The target was an HPr family phosphocarrier protein from Eubacteriales, and the binder was an antibody Fv. The site comprised two helical stretches, the loops beside them and part of the first strand. All structures and binding outcomes described here were computed, and none was measured.

Target sequence: MIKVPVNFKRTEDAVEFVKIANEYPFQMDLASGSRIVDAKSLLGTIAISQAEGLSLRIYSNPSPSTEQLLNAMQNYL

Starting design: VH: QVQLVQSGAEVKKPGSSVKVSCKASGGTFKFGGSSWVRQAPGQGLEYLGWINTLIEMEKYNEKFKGRVTITADKSTSTAYMELSSLRSEDTAVYYCARLGAYTRRNKDTQFYWGQGTMVTVSS VL: DVVMTQSPLSLPVTLGQPASISCRSSQSLLDGNGDIYLYWFQQRPGQSPRRLIYKGSNRASGVPDRFSGSGSGTDFTLKISRVEAEDVGVYYCMQYLQYPLTFGQGTKLEIK

A model of the two together, with the target as the first chain:
Amino acid sequence: MIKVPVNFKRTEDAVEFVKIANEYPFQMDLASGSRIVDAKSLLGTIAISQAEGLSLRIYSNPSPSTEQLLNAMQNYL
Amino acid sequence: QVQLVQSGAEVKKPGSSVKVSCKASGGTFKFGGSSWVRQAPGQGLEYLGWINTLIEMEKYNEKFKGRVTITADKSTSTAYMELSSLRSEDTAVYYCARLGAYTRRNKDTQFYWGQGTMVTVSS
Amino acid sequence: DVVMTQSPLSLPVTLGQPASISCRSSQSLLDGNGDIYLYWFQQRPGQSPRRLIYKGSNRASGVPDRFSGSGSGTDFTLKISRVEAEDVGVYYCMQYLQYPLTFGQGTKLEIK
């Protein structure tokens, strides 16, 4: 599992973030404390987007594809 | 757009260590992993290991376990590979490589290679 | 680890003639989206590797259209439709589906 901090400056960032997440076959969650939502869910991502201590969890071993994903999400990391 | 510039050639004695640097210029050092490979004279490419400082992870080829250390300095955009207890069979060109930027607008994933660093191990 | 096997290891070719290089992987290089994680690259003597083909069949920027890649899950081919003098060098396949990155043995292309 890969875990990285996430920061959304604006709620509308969730739209692009979810589009990127849906381009990859990995299971992914956004988490803040005990709150966990599917990172591929637009509504879930919006709901958690302004939470403190937000992190992305990627349920995969590190791979070139996970690096491409993280690079594509660089504006939110 | 990413350029990888490696430190210069080195001549080392058996039993010593070498540390090769790889400085990235242009945009994406934080978000990509740095891989290290080597090529002995007349041989193919051999993977040494990888580091990614964003996710704070590193992995090494088991063949080199205990002899290779890969580190990075985000403030200078520089990755390092150190190989200890050098042997004559460690004579090779050492390369750093990085997978480049990938965005929704730029889907052409590029591998960037450093120019290579010749390390010669001889008595 | 994914084992990559190239053939031939030596490929003498007459200028202007086609060349074909094969690469086989020990496991499928498809991801969950059906994308192929195979690179082809060229290395001239004393130079760093130059990317030719990514994702099995896509030419990298600046690569002439005489280079083409094809293949499926475990069997891949690099073709040069008309070999030119500048094509001399060693050609490698590399899988990048997973770490460690692994490479074929290389195919040395020479003009005979």

Numbering runs sequentially along each chain and follows no antibody scheme. Binder residues are always marked heavy or light, and unmarked residues belong to the target.

In the starting model, heavy W50, light Y96 and light Y99 gathered around the P62–P64 loop. Heavy CDR3 reached from Q68, N71 and A72 on one helix to E16, K19 and E23 on the other. Each variant was compared with the template, meaning the best design so far, which at first was the starting design.

## Variant 1: heavy G33A + light D31P

Heavy G33 hydrogen-bonded to E67 through its backbone, while light D31 only grazed P25. Replacing them was predicted to be harmful, and the template stood. Heavy A33 kept its bond, but light P31 had no stable contact. Hydrogen bonds from heavy G100 to N71 and from light N33 to E23 disappeared. Both substitutions restrict backbone freedom, so either may have shifted the loops.

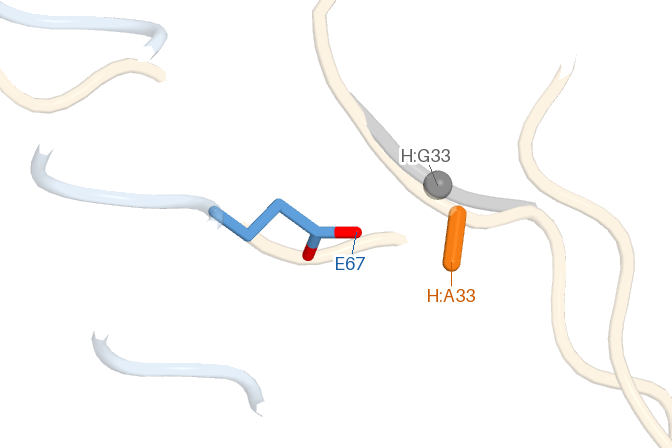
Heavy G33A beside E67, with the old side chain in gray, the new one in orange and the target in blue. In every panel, a dashed line is a polar contact in that particular model; the text counts only contacts that most of the models share.

## Variant 2: light Y37N + light Y99K

Light Y37 rested on S65, and light Y99 covered P62, S63 and P64 while hydrogen-bonding to E67. This pair was predicted to be harmful and was dropped. Light K99 formed a salt bridge with E67 but gave up the packing, and light N37 lost touch with the target. Heavy F31 and heavy W50 also lost packing, although heavy CDR3 gained contacts at N71 and A72. The new charge pair probably could not make up for the missing aromatic surface.

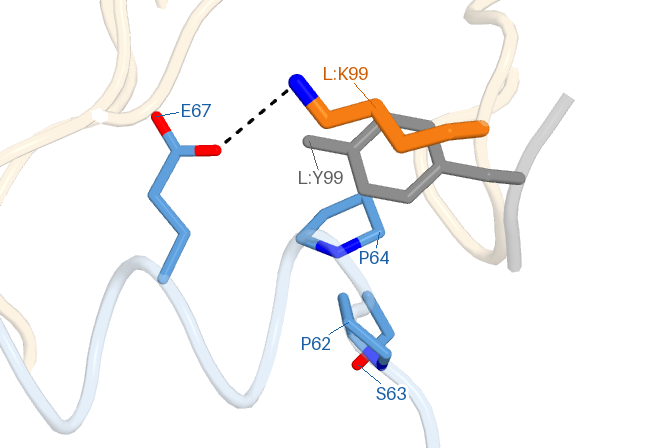
Light Y99K with target residues P62, S63, P64 and E67.

## Variant 3: heavy E56G + heavy T109D

Heavy E56 had no stable target contact, whereas heavy T109 packed against Q68 and hydrogen-bonded to it. The combination was predicted to be very helpful and became the template.

Heavy D109 kept the bond to Q68, the heavy L99 backbone bonded to N71, and heavy A101 settled against N71 and A72. Heavy R104 lost its salt bridges to E16 and E23, which now paired with heavy R105. A carboxylate is a good acceptor for a glutamine amide and may have seated the loop better, but its effect was not separated from that of heavy E56G.

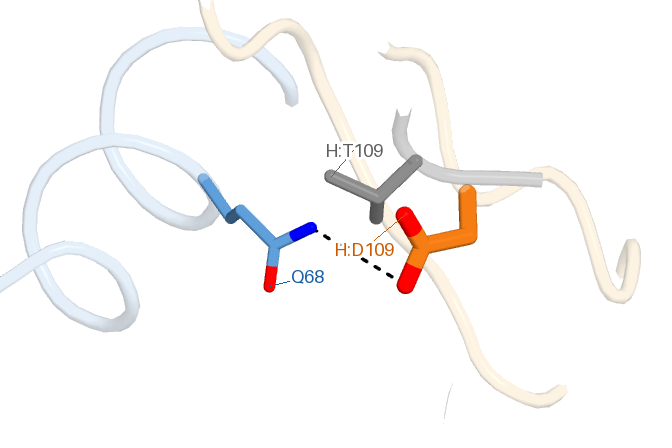
Heavy T109D next to target Q68.

## Variant 4: heavy G32L + heavy R104K

Heavy G32 brushed E67 and N71, and heavy R104 met E23 through packing and a backbone hydrogen bond. The substitutions were predicted to be harmless but brought no gain, so neither was kept. Heavy K104 reproduced both contacts, which apparently did not require arginine. Heavy L32 found no steady partner, while heavy K30 gained packing on Q74.

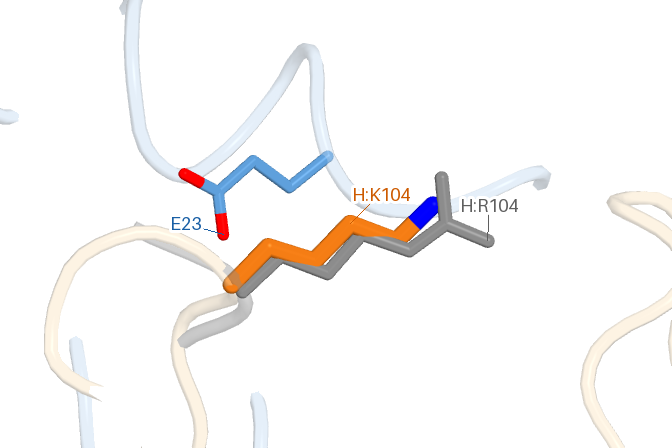
Heavy R104K beside target E23.

## Variant 5: heavy T103Y + heavy R105K

Heavy T103 lightly touched I20, E23 and A72. Heavy R105 formed salt bridges with E16 and E23 and lay against K19. The predicted effect was neutral, leaving the template unchanged. Heavy Y103 packed on A72 and heavy R98 bonded to N71, but heavy K105 only skimmed E23. Either the gains offset the lost salt bridges or those bridges contributed little.

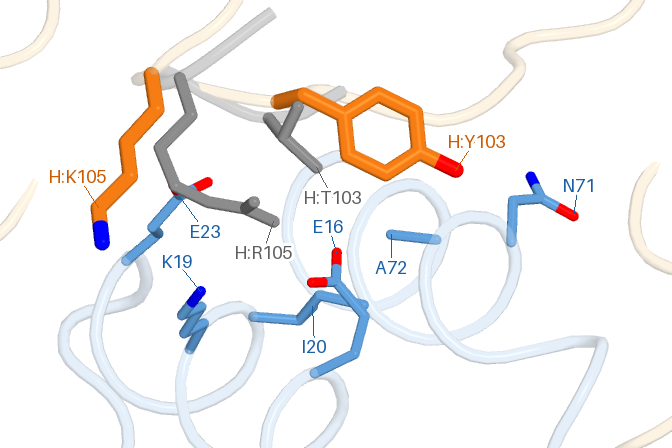
Heavy T103Y + heavy R105K among target residues E16, K19, I20, E23, N71 and A72.

## Variant 6: light Y96N + light Y99V

Both tyrosines pressed on P64, and light Y99 also contacted S63 and bonded to E67. Exchanging them was predicted to be very harmful, and the variant was discarded. Light N96 and light V99 still reached P64, joined by light L101, but light V99 engaged neither S63 nor E67. Aromatic rings stack well against proline, and the smaller side chains probably covered it less effectively.

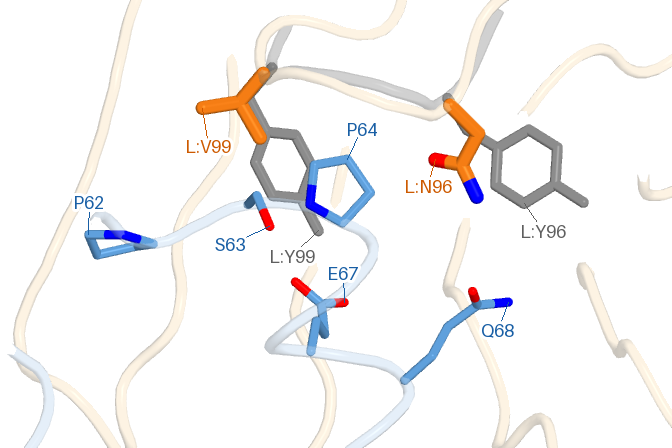
Light Y96N + light Y99V with target residues P62, S63, P64, E67 and Q68.

## Variant 7: heavy D109W + light L97Y

Heavy D109 hydrogen-bonded to Q68, and light L97 sat at the fringe of S63 and P64. With a harmful effect predicted, the template was retained. Heavy W109 packed on Q68 without the bond, while light Y97 remained peripheral. Heavy CDR3 lost contacts with N71 and gained others with E16, I20 and Y24, suggesting that the bulky indole had displaced the loop.

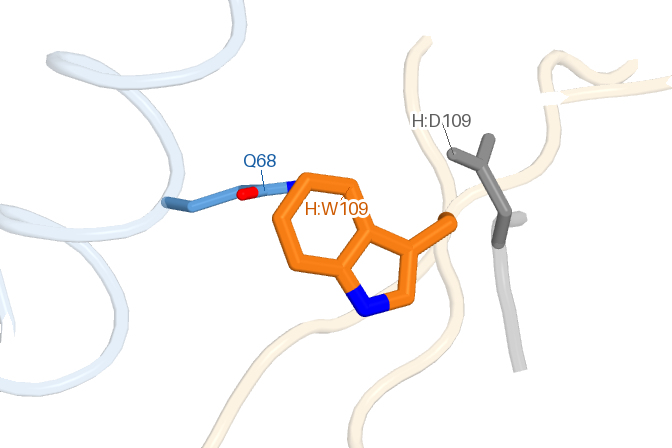
Heavy D109W near target Q68, with the old binder overlaid on the new pose.

## Variant 8: heavy Y102L + light Y96F

Heavy Y102 lay against Q68 and made a backbone hydrogen bond to Y24, while light Y96 rested on P64. The pair was predicted to be strongly harmful and was not adopted. Both new residues kept those contacts, so their own interactions did not explain the result. Elsewhere, light N33 lost its bond to E23 and light Y37 its bond to S65. One or both tyrosines may have helped to position light CDR1.

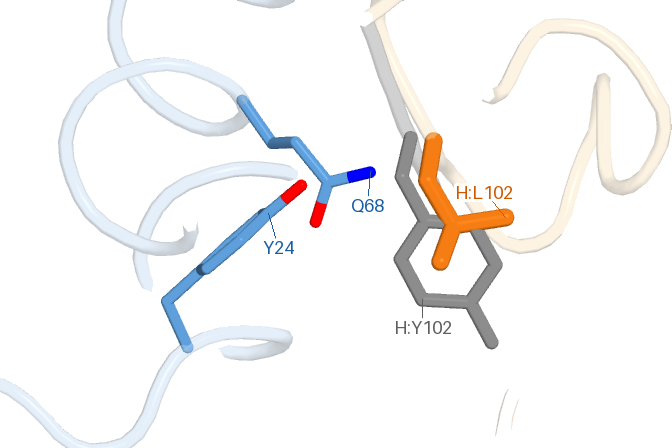
Heavy Y102L with target residues Y24 and Q68.

## Variant 9: heavy R105D + light N33H

Heavy R105 paired with E16 and E23, and light N33 bonded to the E23 backbone while touching P25. These substitutions were predicted to be harmful and were set aside. Light H33 preserved its contacts and added Y24, whereas heavy D105 switched to a salt bridge with K19. Since lysine had lost the glutamate bridges without a net penalty, a plausible cause was the negative charge placed near E16 and E23.

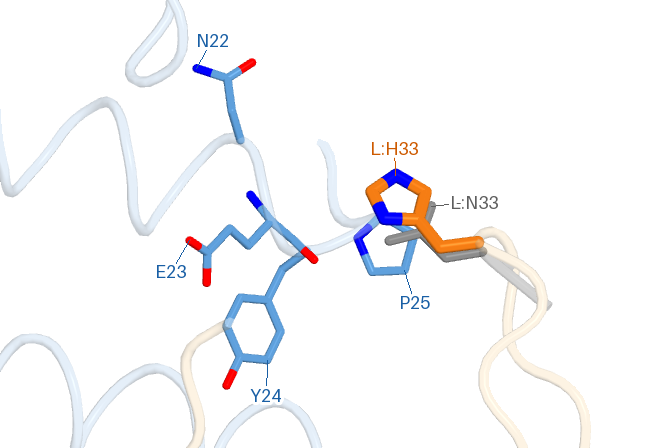
Light N33H alongside target residues N22, E23, Y24 and P25.

## Variant 10: heavy F31N + light N33W

Heavy F31 leaned on L77, and light N33 contacted P25 and the E23 backbone. The prediction was that replacing both was harmless, with no advantage to carry forward. Light W33 traded the hydrogen bond for packing from N22 to P25, heavy N31 made no lasting contact, and light Y99 lost its bond to E67. The broad indole may have compensated, or the lost contacts may have been minor.

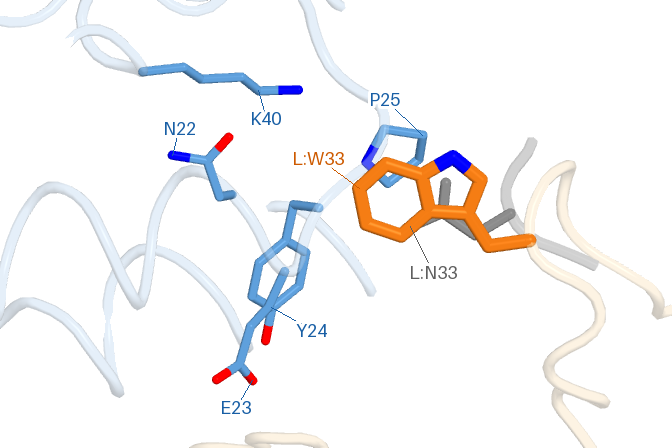
Light N33W with target residues N22, E23, Y24, P25 and K40.

## Variant 11: heavy F31L + light G32S

In the template, heavy F31 packed against L77 and light G32 scarcely reached P25. This variant was predicted to be neutral and was not kept. Heavy L31 left L77 and only grazed N71, while light S32 stayed marginal. The phenylalanine's contact at the end of the target chain therefore seemed dispensable.

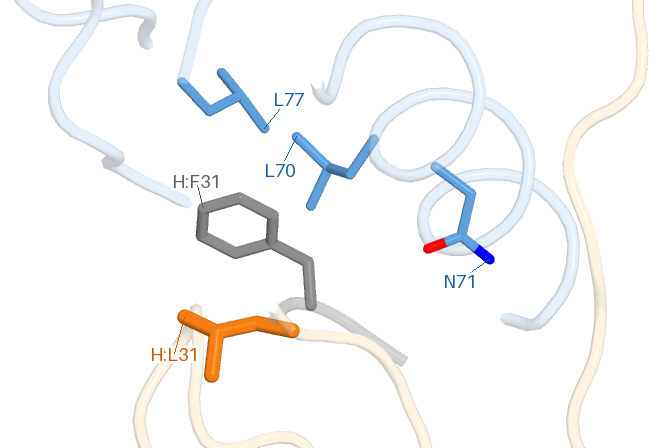
Heavy F31L near target residues L70, N71 and L77.

## Variant 12: heavy D109Y + light Y37S

Heavy D109 bonded to Q68, and light Y37 both packed on S65 and bonded to it. A very harmful effect was predicted, so the template held. Heavy Y109 packed on P64 and Q68 and bonded to the S65 backbone, but light S37 had no steady contact. Heavy L99 lost its hold on Q68 and N71, and heavy L54 left V4. The added ring may have disturbed heavy CDR3, though removing the light-chain tyrosine could have mattered as much.

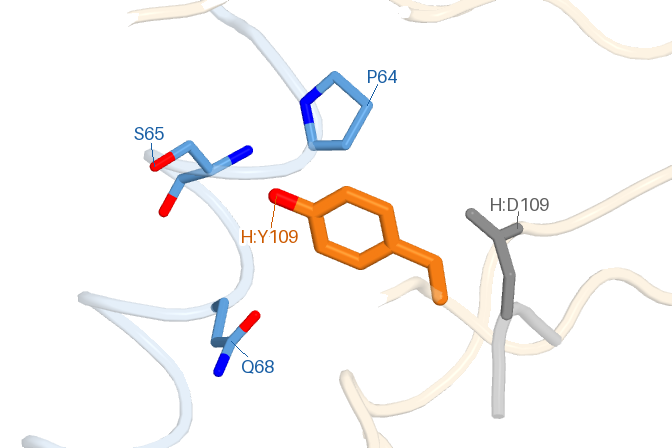
Heavy D109Y with target residues P64, S65 and Q68, the old binder superimposed on the new pose.

## Variant 13: heavy M57A + heavy R104K

Heavy M57 touched P62, and heavy R104 packed on E23 and made a backbone hydrogen bond to it. Together the substitutions were predicted to be helpful, and both entered the template.

Heavy A57 and heavy K104 kept the same contacts, while light Y99 lost its bond to E67, so the contacts offered no clear explanation. Heavy R104K had been part of a neutral pair in variant 4. That hinted at a benefit from trimming the flexible methionine, but neither substitution was tested alone.

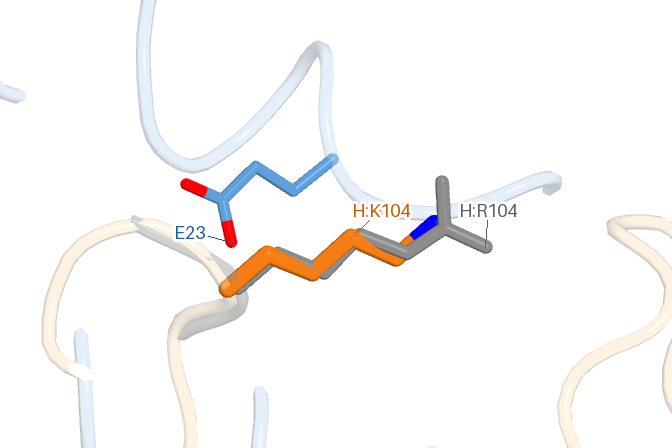
Heavy R104K and target residue E23.

## Variant 14: heavy D109T + light Y99L

Heavy D109 held its hydrogen bond to Q68, and light Y99 lay over S63 and P64. The variant was predicted to be very harmful and went no further. Light L99 retained the packing, but heavy T109 barely reached Q68. The bond from light K55 to Q68 and the bridge from heavy R105 to E23 also vanished. A weakened polar network around Q68 was a likely contributor, as was the loss of the aromatic ring.

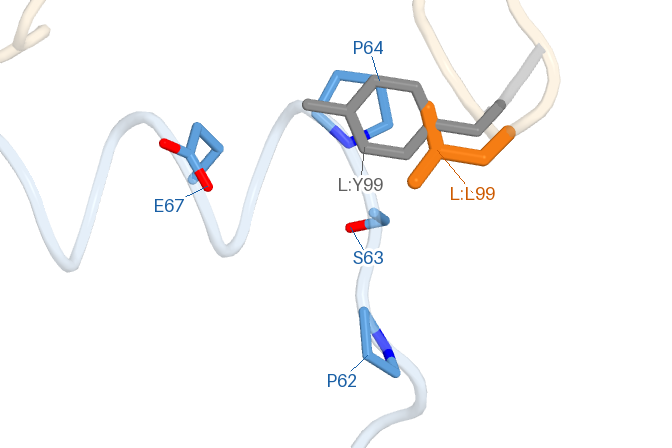
Light Y99L beside target residues P62, S63, P64 and E67.

## Variant 15: heavy W50M + heavy G100Y

Heavy W50 packed against P62, and heavy G100 made glancing contact with E67, Q68 and N71. Changing them was predicted to be harmful, and neither change was retained. Heavy M50 had no stable contact, although light Y99 now reached P62. Heavy Y100 made a backbone bond to Q68, and heavy R105 lost its bridge to E23. The cost may have come from removing the indole or from crowding a glycine position.

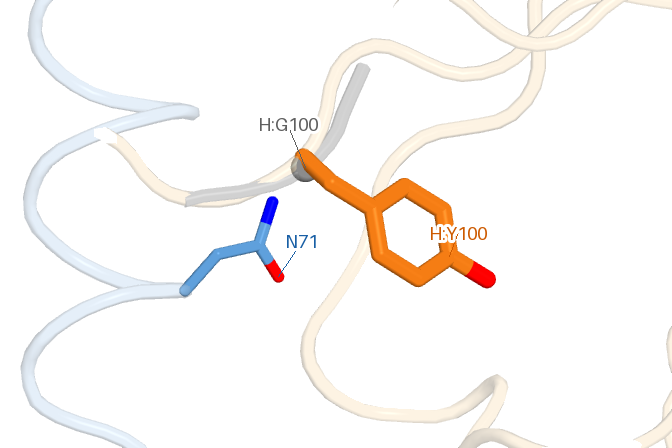
Heavy G100Y next to target N71.

## Variant 16: heavy F31L + light Q98E

Heavy F31 rested on Q74 and L77 in this template, while light Q98 just brushed P64. The pair was predicted to be harmless, without displacing the template. Heavy L31 lost both contacts, and light E98 remained at the margin. This again suggested that packing at the target's C-terminal edge added little.

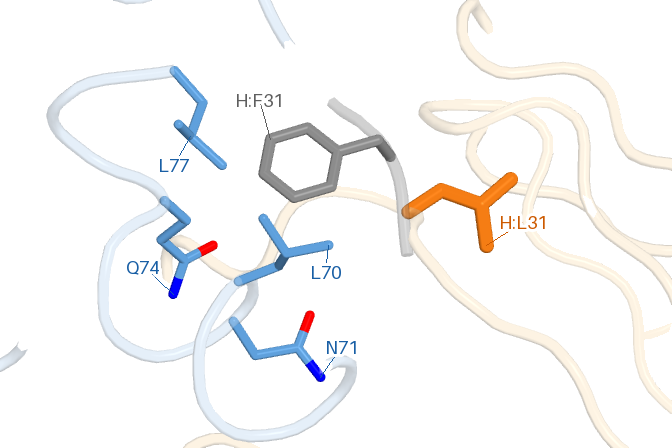
Heavy F31L with target residues L70, N71, Q74 and L77.

## Variant 17: heavy L54F + light L97D

Heavy L54 contacted V4, and light L97 skirted S63 and P64. The predicted outcome was neutral, so the template stayed. Heavy F54 spanned V4 and L77, heavy T28 gained a hydrogen bond to Q74, and light D97 still hardly touched the target. Extra contacts along this edge appeared to offer no net benefit.

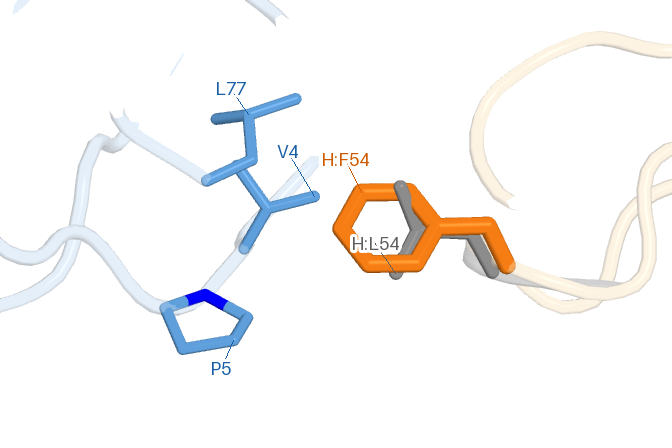
Heavy L54F near target residues V4, P5 and L77.

## The resulting design

The best design was variant 13, which carried heavy E56G + heavy M57A + heavy R104K + heavy T109D. Relative to the start, this set was predicted to be very helpful, and the interface was modelled with confidence.

Final design: VH: QVQLVQSGAEVKKPGSSVKVSCKASGGTFKFGGSSWVRQAPGQGLEYLGWINTLIGAEKYNEKFKGRVTITADKSTSTAYMELSSLRSEDTAVYYCARLGAYTKRNKDDQFYWGQGTMVTVSS VL: DVVMTQSPLSLPVTLGQPASISCRSSQSLLDGNGDIYLYWFQQRPGQSPRRLIYKGSNRASGVPDRFSGSGSGTDFTLKISRVEAEDVGVYYCMQYLQYPLTFGQGTKLEIK

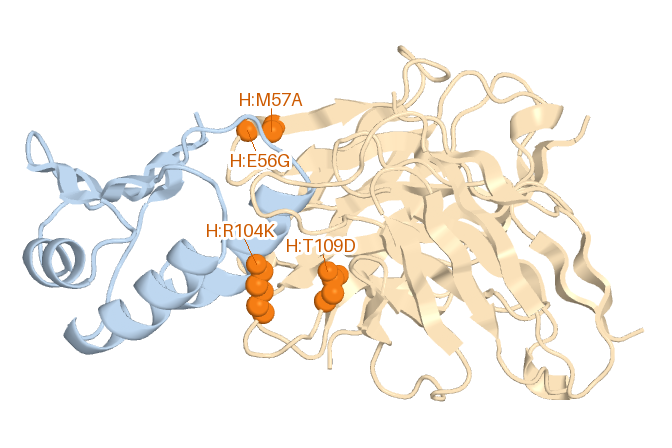
The whole final complex, with the target in pale blue, the binder in pale orange and the side chains that differ from the start as orange spheres.

## What the target wants from a binder

Because substitutions came in pairs, the preferences of single positions were inferred. At Q68, the predictions favored a small, acidic hydrogen-bond acceptor, heavy D109, with light K55 also bonding to the glutamine. Every variant that replaced this aspartate, whether with tryptophan, tyrosine or threonine, fared worse. Heavy L99 and heavy A101 held the same loop against N71 and A72.

Around P62–S65 and Q68, the predictions favored keeping the aromatic residues heavy W50, heavy Y102, light Y37, light Y96 and light Y99. All variants that replaced any of them were predicted to be harmful, even when the immediate contacts survived. For light Y99, the ring seemed to matter more than the bond to E67. Small residues suited heavy positions 56 and 57, and arginine or lysine was acceptable at heavy 104 and 105, near E23.

Heavy positions 31 and 54 and light positions 32 and 98 tolerated the substitutions tried, without gain. The predictions argued against bulky rings at heavy 100 or 109, an acidic residue at heavy 105, and stripping aromatic side chains from around the target's P62 and P64.